User: Here is the target, a DUF1508 domain-containing protein from Alphaproteobacteria: MSREAIRPYLISKDDDGNFRLTVRETRYNSQGYPLVTSHMQEETFKSAAAVRTFARDVFKAEPGQYDQTKSRS

And the starting 80-residue minibinder: SMSEEELEDYIDEIFEKIEDIIAELRKRDPSKEVKDLWEFFISLEKAFVTKAIPLEEIAGFSDRLRNLLAEKLDKYEKNQ

Modelled complex:
């Protein structure tokens, strides 16, 4: 049995090498289709560890709620 | 010897693995022991962010923590 894999806390690295947190919220319309909104936080960080620390402190993030993007050209 | 950047990358990879293991382990074992290990991980992650402890020591603690958590999770997967 599969479930949707959209995790609410996306960790990414920007062009300057700083880590950023994007908070993703999923809502469902009346037909059951998911609608995802993304809110990139203004804060920047030196590591993924710092992003996770901020997400735990500010958004009460729990283990398993993170996604992390890998660079692609 | 390993550069500071290389050591930080190594630690970050371990932290990512610890997060995955803890997420699964908490589902299987909601004990105080697992909660204490998670709180230790949070403290270790904060020490990494603030550079309060030498990176070599953080790497050593992180590696041992990952192994301990993996062993605990493996126990549940084998004893299903």
């Amino acid at each position: 049995m599969s479930r949707e894999a959209i995790r609410p806390y996306l960790i990414s690295k920007d062009d300057d090498g700083n880590f950023r947190l994007t908070v993703r919220e999923t809502r469902y319309n009346s037909q059951g289709y998911p609608l995802v909104t993304s809110h990139m936080q203004e804060e920047t960080f030196k590591s993924a560890a710092a992003v996770r620390t901020f997400a735990r402190d500010v958004f009460k993030a729990e283990p398993g709620q993170y996604d992390q993007t890998k660079s692609r050209s | 010897s390993m550069s500071e950047e290389e050591l930080e990358d190594y630690i970050d990879e371990i932290f990512e693995k610890i997060e995955d293991i803890i997420a699964e382990l908490r589902k299987r074992d909601p004990s105080k022991e697992v909660k204490d290990l998670w709180e230790f991980f949070i403290s270790l992650e904060k020490a990494f962010v603030t550079k309060a402890i030498p990176l070599e020591e953080i790497a050593g603690f992180s590696d041992r923590l990952r192994n301990l958590l993996a062993e605990k999770l493996d126990k549940y997967e084998k004893n299903q």

Where do they meet?

Expert: Two binder helices face the target's helical residues A49, R52, T53 and R56, along with loop residue P63 and strand residue Y66. Structures are computed, and each substitution's effect is inferred from modelling, not measured. Mutants are built on and compared with the reference, the best design so far. Substituted residues are the binder's; their contact partners are the target's.

User: What about D to I at position 12, E to W at 45 and F to D at 48?

Expert: D12 grazes the target, E45 forms salt bridges with R52 and R56, and F48 rests on A49. Predicted affinity decreases sharply, with no reliable pose. Losing both charge pairing and nonpolar packing may be responsible.

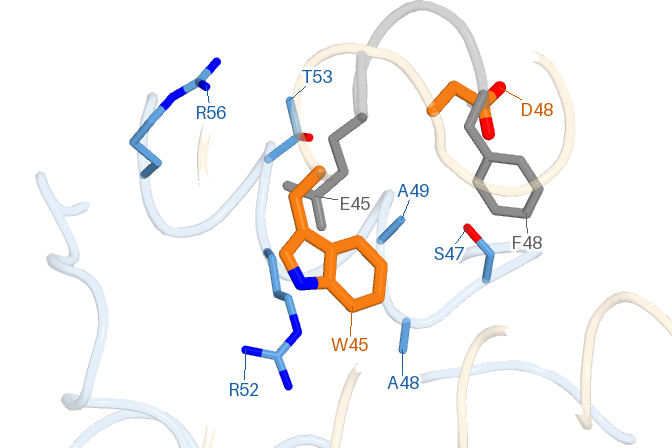
E to W at 45 and F to D at 48 near target A49, R52 and R56, with old side chains gray, new ones orange and target residues blue. Each close-up shows one of several predicted models, with close polar atoms joined by dashes; only those that persist from model to model count as bonds in the text.

User: E to R at position 19, with F to G at 41?

Expert: E19 touches R52 and Y66 and pairs with R56; F41 has no steady partner. Computed binding drops steeply, leaving the pose uncertain. Arginine may repel the target's arginines, and glycine may loosen the helix.

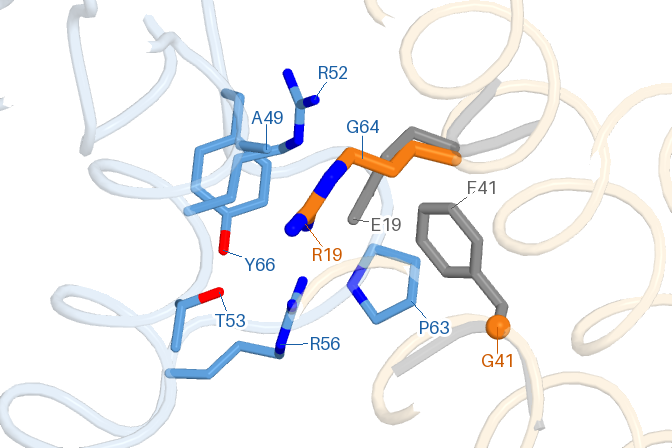
E to R at 19 and F to G at 41, overlaid on the earlier pose near target R52 and R56.

User: D to E at position 12, I to N at 42 and K to S at 46?

Expert: D12 barely reaches the target, I42 lies against R56, and K46 against T53. The modelled interaction gets weaker. E12 hydrogen-bonds to S47 and N42 to R56, but S46 loses contact and binder E19 loses its salt bridge, perhaps outweighing those gains.

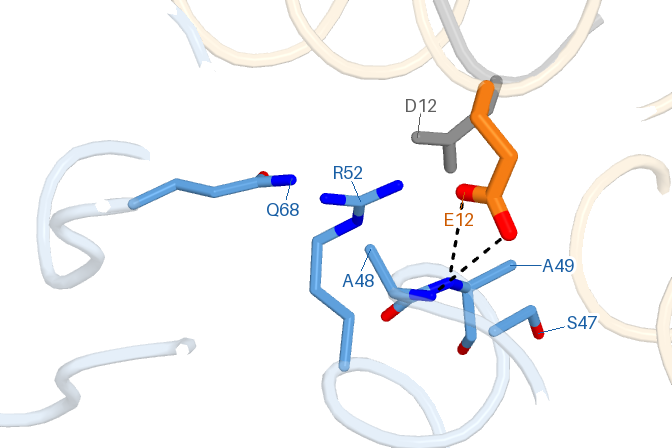
D to E at 12 near target S47.

User: W to Y at position 38 and K to R at 46?

Expert: W38 sits on P63, and K46 on T53. Predicted affinity increases greatly, making this the reference. Both contacts persist, and R46 adds a salt bridge with D57, a plausible contributor. Binder E19 trades its R52 and R56 contacts for a hydrogen bond to target G64's backbone, while binder E16 loses target K70.

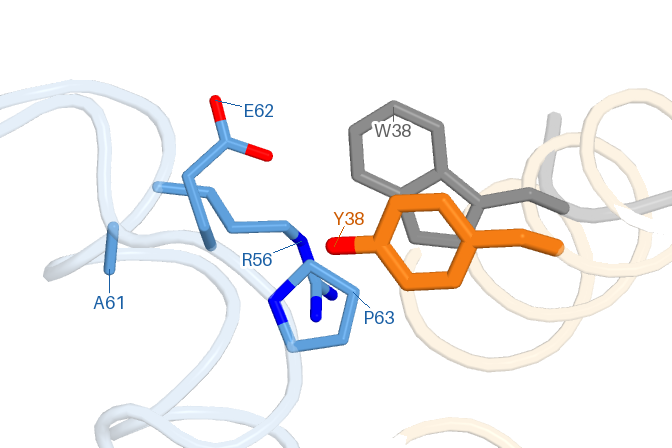
W to Y at 38 near target P63.

User: Y to L at position 38, I to F at 42 and V to I at 49?

Expert: Y38 touches P63, I42 touches R56, and V49 covers A49 and A50. Computed binding is essentially unchanged, so the reference stays. The replacements keep the same partners, suggesting some latitude in nonpolar packing.

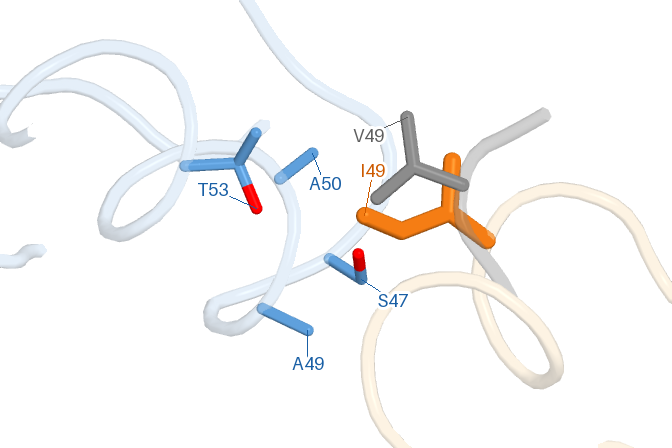
V to I at 49 near target A49 and A50.

User: E to L at position 19 and I to Y at 42?

Expert: E19 bonds to G64's backbone and leans on Y66; I42 meets R56. The pair is expected to hurt. Y42 keeps R56, while L19 shifts to R52 and P63. Leucine's side chain cannot hydrogen-bond, which may explain the cost.

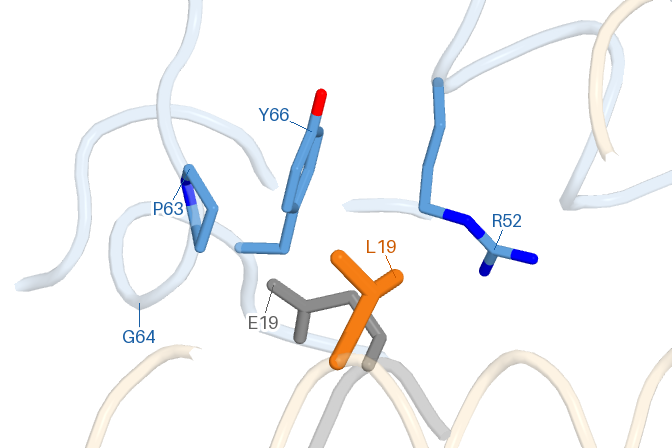
E to L at 19 near target R52, P63 and G64.

User: E to K at position 19, F to L at 48 and V to L at 49?

Expert: E19 engages G64 and Y66, while F48 and V49 share target A49. Predicted affinity is far lower, and no dependable pose emerges. Positive charge near target R52 is one suspect.

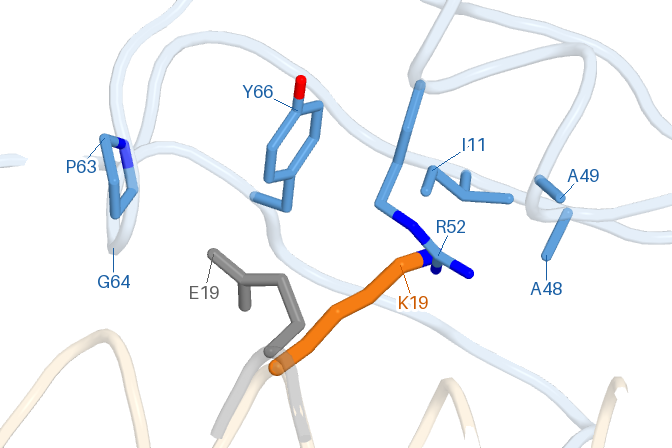
E to K at 19, overlaid on the earlier pose near target R52 and G64.

User: F to W at position 15 and I to W at 42?

Expert: F15 contacts A49, and I42 contacts R56. The modelled interaction gets much weaker, without a trustworthy pose. The tryptophans may be too bulky together.

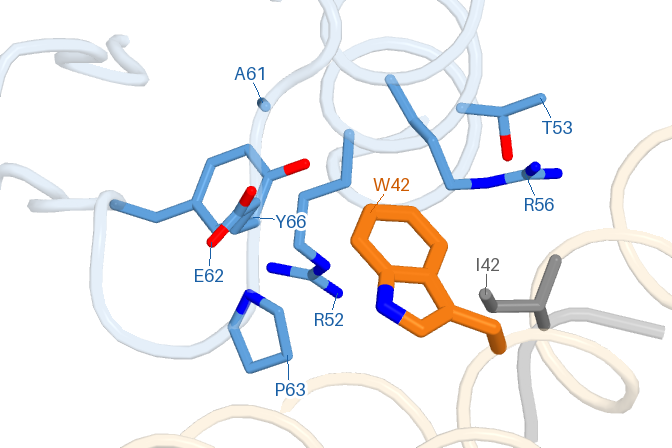
I to W at 42 near target R56.

User: A to F at position 23, R to W at 26 and F to W at 48?

Expert: A23 and R26 touch P63, R26 also pairs with E62, and F48 touches A49. Computed binding goes down heavily. F23 adds G64 and W48 adds S47, but W26 loses steady contact. The larger rings may fit poorly.

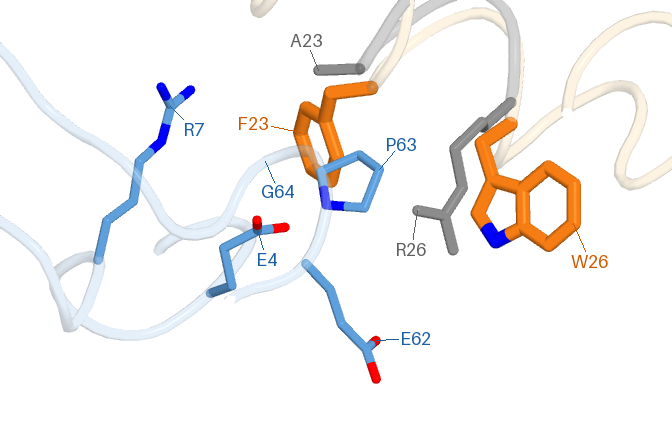
A to F at 23 and R to W at 26 near target E62, P63 and G64.

User: R to V at position 26 and I to V at 42?

Expert: R26 engages E62 and P63, and I42 rests on R56. Predicted affinity increases, and this becomes the reference. The valines keep P63 and R56. The E62 salt bridge appears dispensable, but the contacts don't explain the gain.

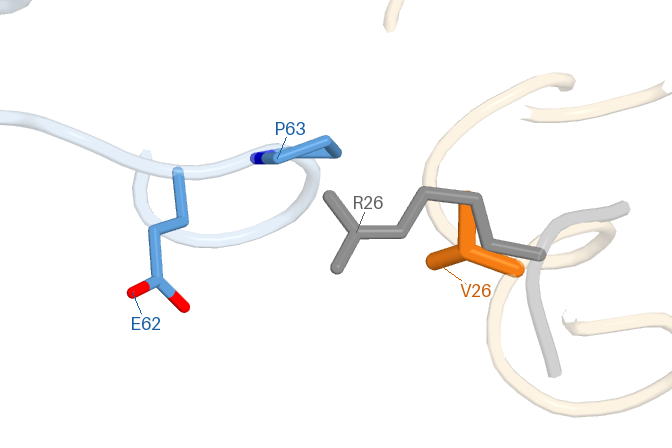
R to V at 26 near target E62 and P63.

User: F to M at position 15, V to A at 26 and V to L at 49?

Expert: F15 meets A49, V26 meets P63, and V49 spans A49 and A50. Computed binding goes down. M15 only brushes the target, and A26 seems too short for P63. L49 reaches T53 while binder R46 loses it, possibly through crowding.

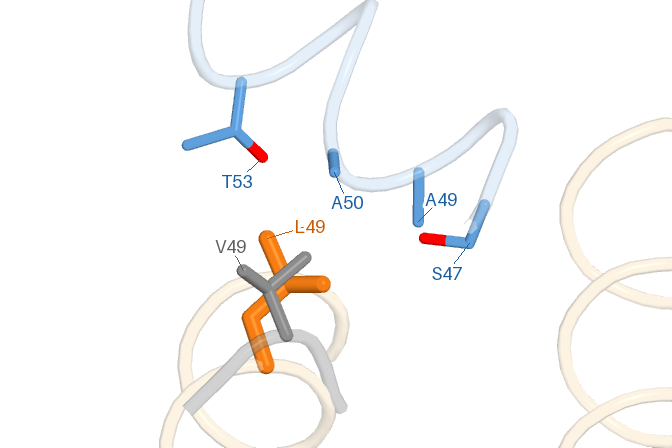
V to L at 49 near target A49, A50 and T53.

User: E to W at position 19 and V to F at 42?

Expert: E19 holds G64 and Y66; V42 touches R56. Predicted affinity decreases steeply. W19 lies against R52, P63 and Y66, and F42 against R52 and R56. Their bulk may displace polar contacts: the G64 bond disappears, as do binder D12's bonds to the target backbone and binder E45's bridge to R56.

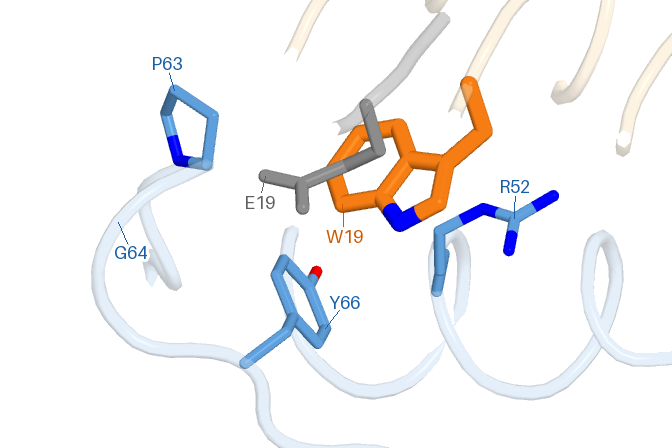
E to W at 19 near target R52, P63 and Y66.

User: A to V at position 23 and R to K at 46?

Expert: A23 skims G64; R46 touches T53 and pairs with D57. These substitutions are expected to hurt. V23 presses on G64 and K46 keeps D57, but K46 misses T53 and binder V26 leaves P63. That lost packing may matter.

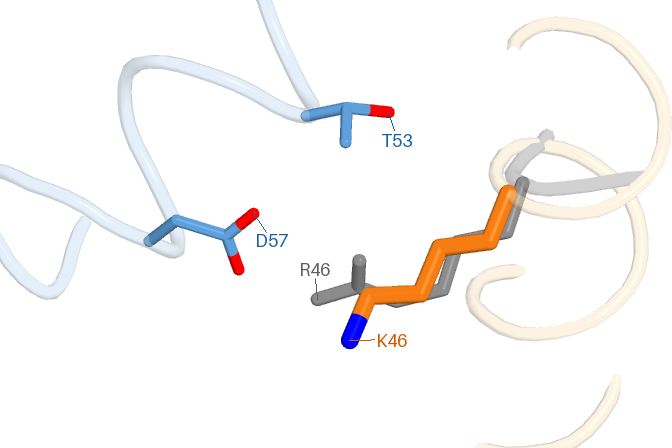
R to K at 46 near target T53 and D57.

User: Y to W at position 38 and E to D at 45?

Expert: Y38 touches P63 and hydrogen-bonds to R56; E45 bridges R52 and R56. The modelled interaction gets far weaker, with the pose unresolved. Since the starting design accommodates W38, aspartate's shorter reach is the likelier cause.

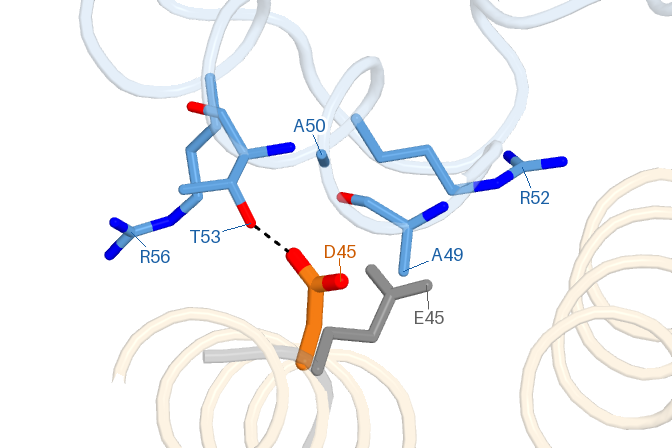
E to D at 45 near target R52 and R56.

User: F to D at position 41 and E to Y at 45?

Expert: F41 grazes R52 and R56, the partners of E45. Computed binding plunges, and placement is uncertain. Tyrosine cannot form salt bridges, and D41 apparently does not compensate.

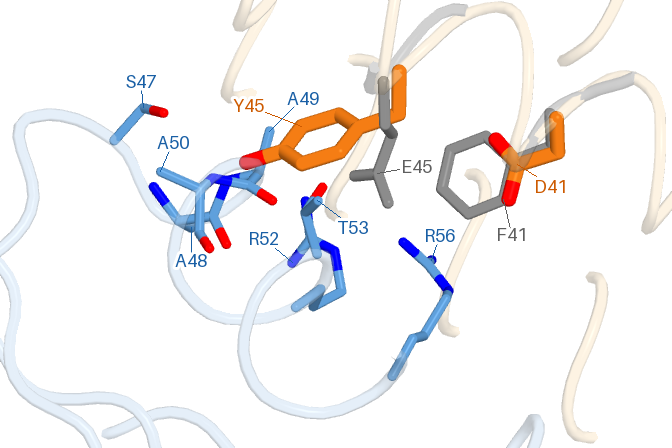
F to D at 41 and E to Y at 45, overlaid on the earlier pose near target R52 and R56.

User: E to R at position 19, Y to A at 38 and F to I at 48?

Expert: E19 contacts G64 and Y66, Y38 contacts R56 and P63, and F48 contacts A49. Predicted affinity is much lower, with no convincing pose. Charge repulsion and lost aromatic packing could both contribute.

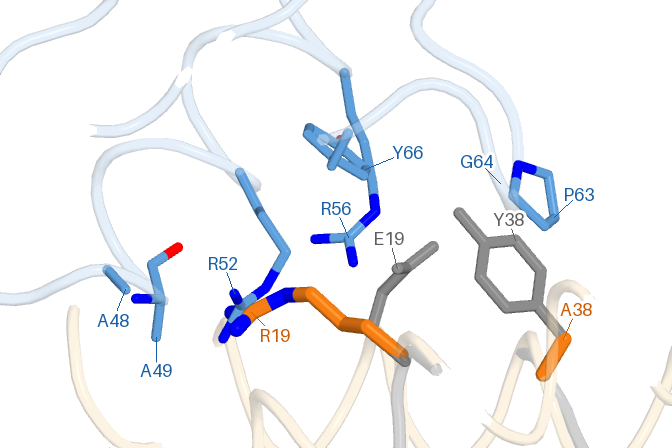
E to R at 19 and Y to A at 38, overlaid on the earlier pose near target R52 and P63.

User: F to L at position 15, E to T at 16 and V to I at 42?

Expert: F15 lies on A49, E16 on Q68, and V42 on R56. The modelled interaction gets stronger, giving a new reference. L15 barely contacts the target, and I42 keeps R56. T16 hydrogen-bonds to R52, which binder E19 now also touches, so fuller engagement of that arginine may be the reason.

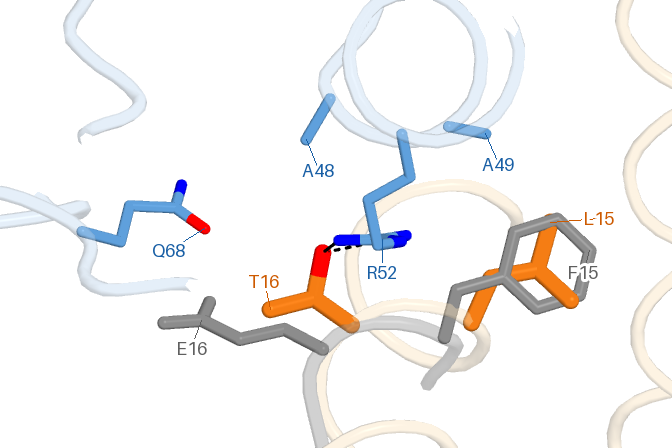
F to L at 15 and E to T at 16 near target A49, R52 and Q68.

User: T to W at position 16, E to Y at 45 and F to V at 48?

Expert: T16 bonds to R52, E45 pairs with R52 and R56, and F48 covers A49. Predicted affinity decreases drastically, leaving no reliable pose. Stripping polar partners from the arginines is a likely cause.

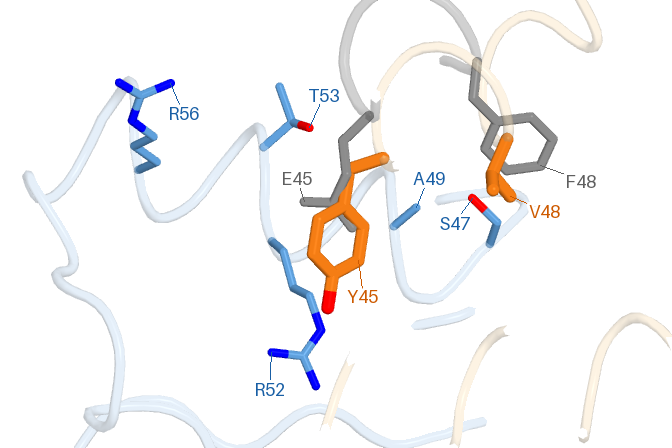
E to Y at 45 and F to V at 48 near target A49, R52 and R56.

User: Which design comes out best?

Expert: The one with L15, T16, V26, Y38 and R46, and position 42 back to isoleucine. Its predicted affinity is far higher than the start's, with a confidently modelled interface: SMSEEELEDYIDEILTKIEDIIAELVKRDPSKEVKDLYEFFISLERAFVTKAIPLEEIAGFSDRLRNLLAEKLDKYEKNQ

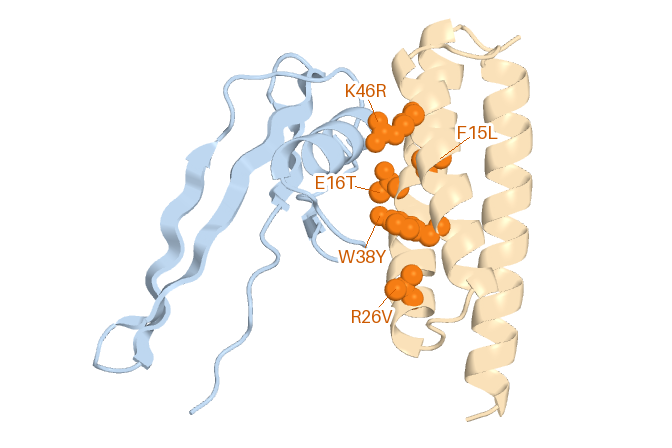
The final complex, target pale blue and binder pale orange, with changed side chains as orange spheres.

User: What does this target want from a binder?

Expert: The predictions favor polar partners around its arginines: binder E45 for R52 and R56, T16 for R52, and E19 for R52 and the G64 backbone. Binder R46 pairs with target D57, and binder D12 bonds to the backbone of target A48 and A49.

Packing comes from binder V26 and Y38 on target P63, binder I42 on target R56, and binder F48 and V49 on target A49.

The predictions disfavor replacing either key glutamate, especially with positive charge at 19, and adding several bulky rings together. Every mutant combines substitutions, so these individual preferences remain inferences.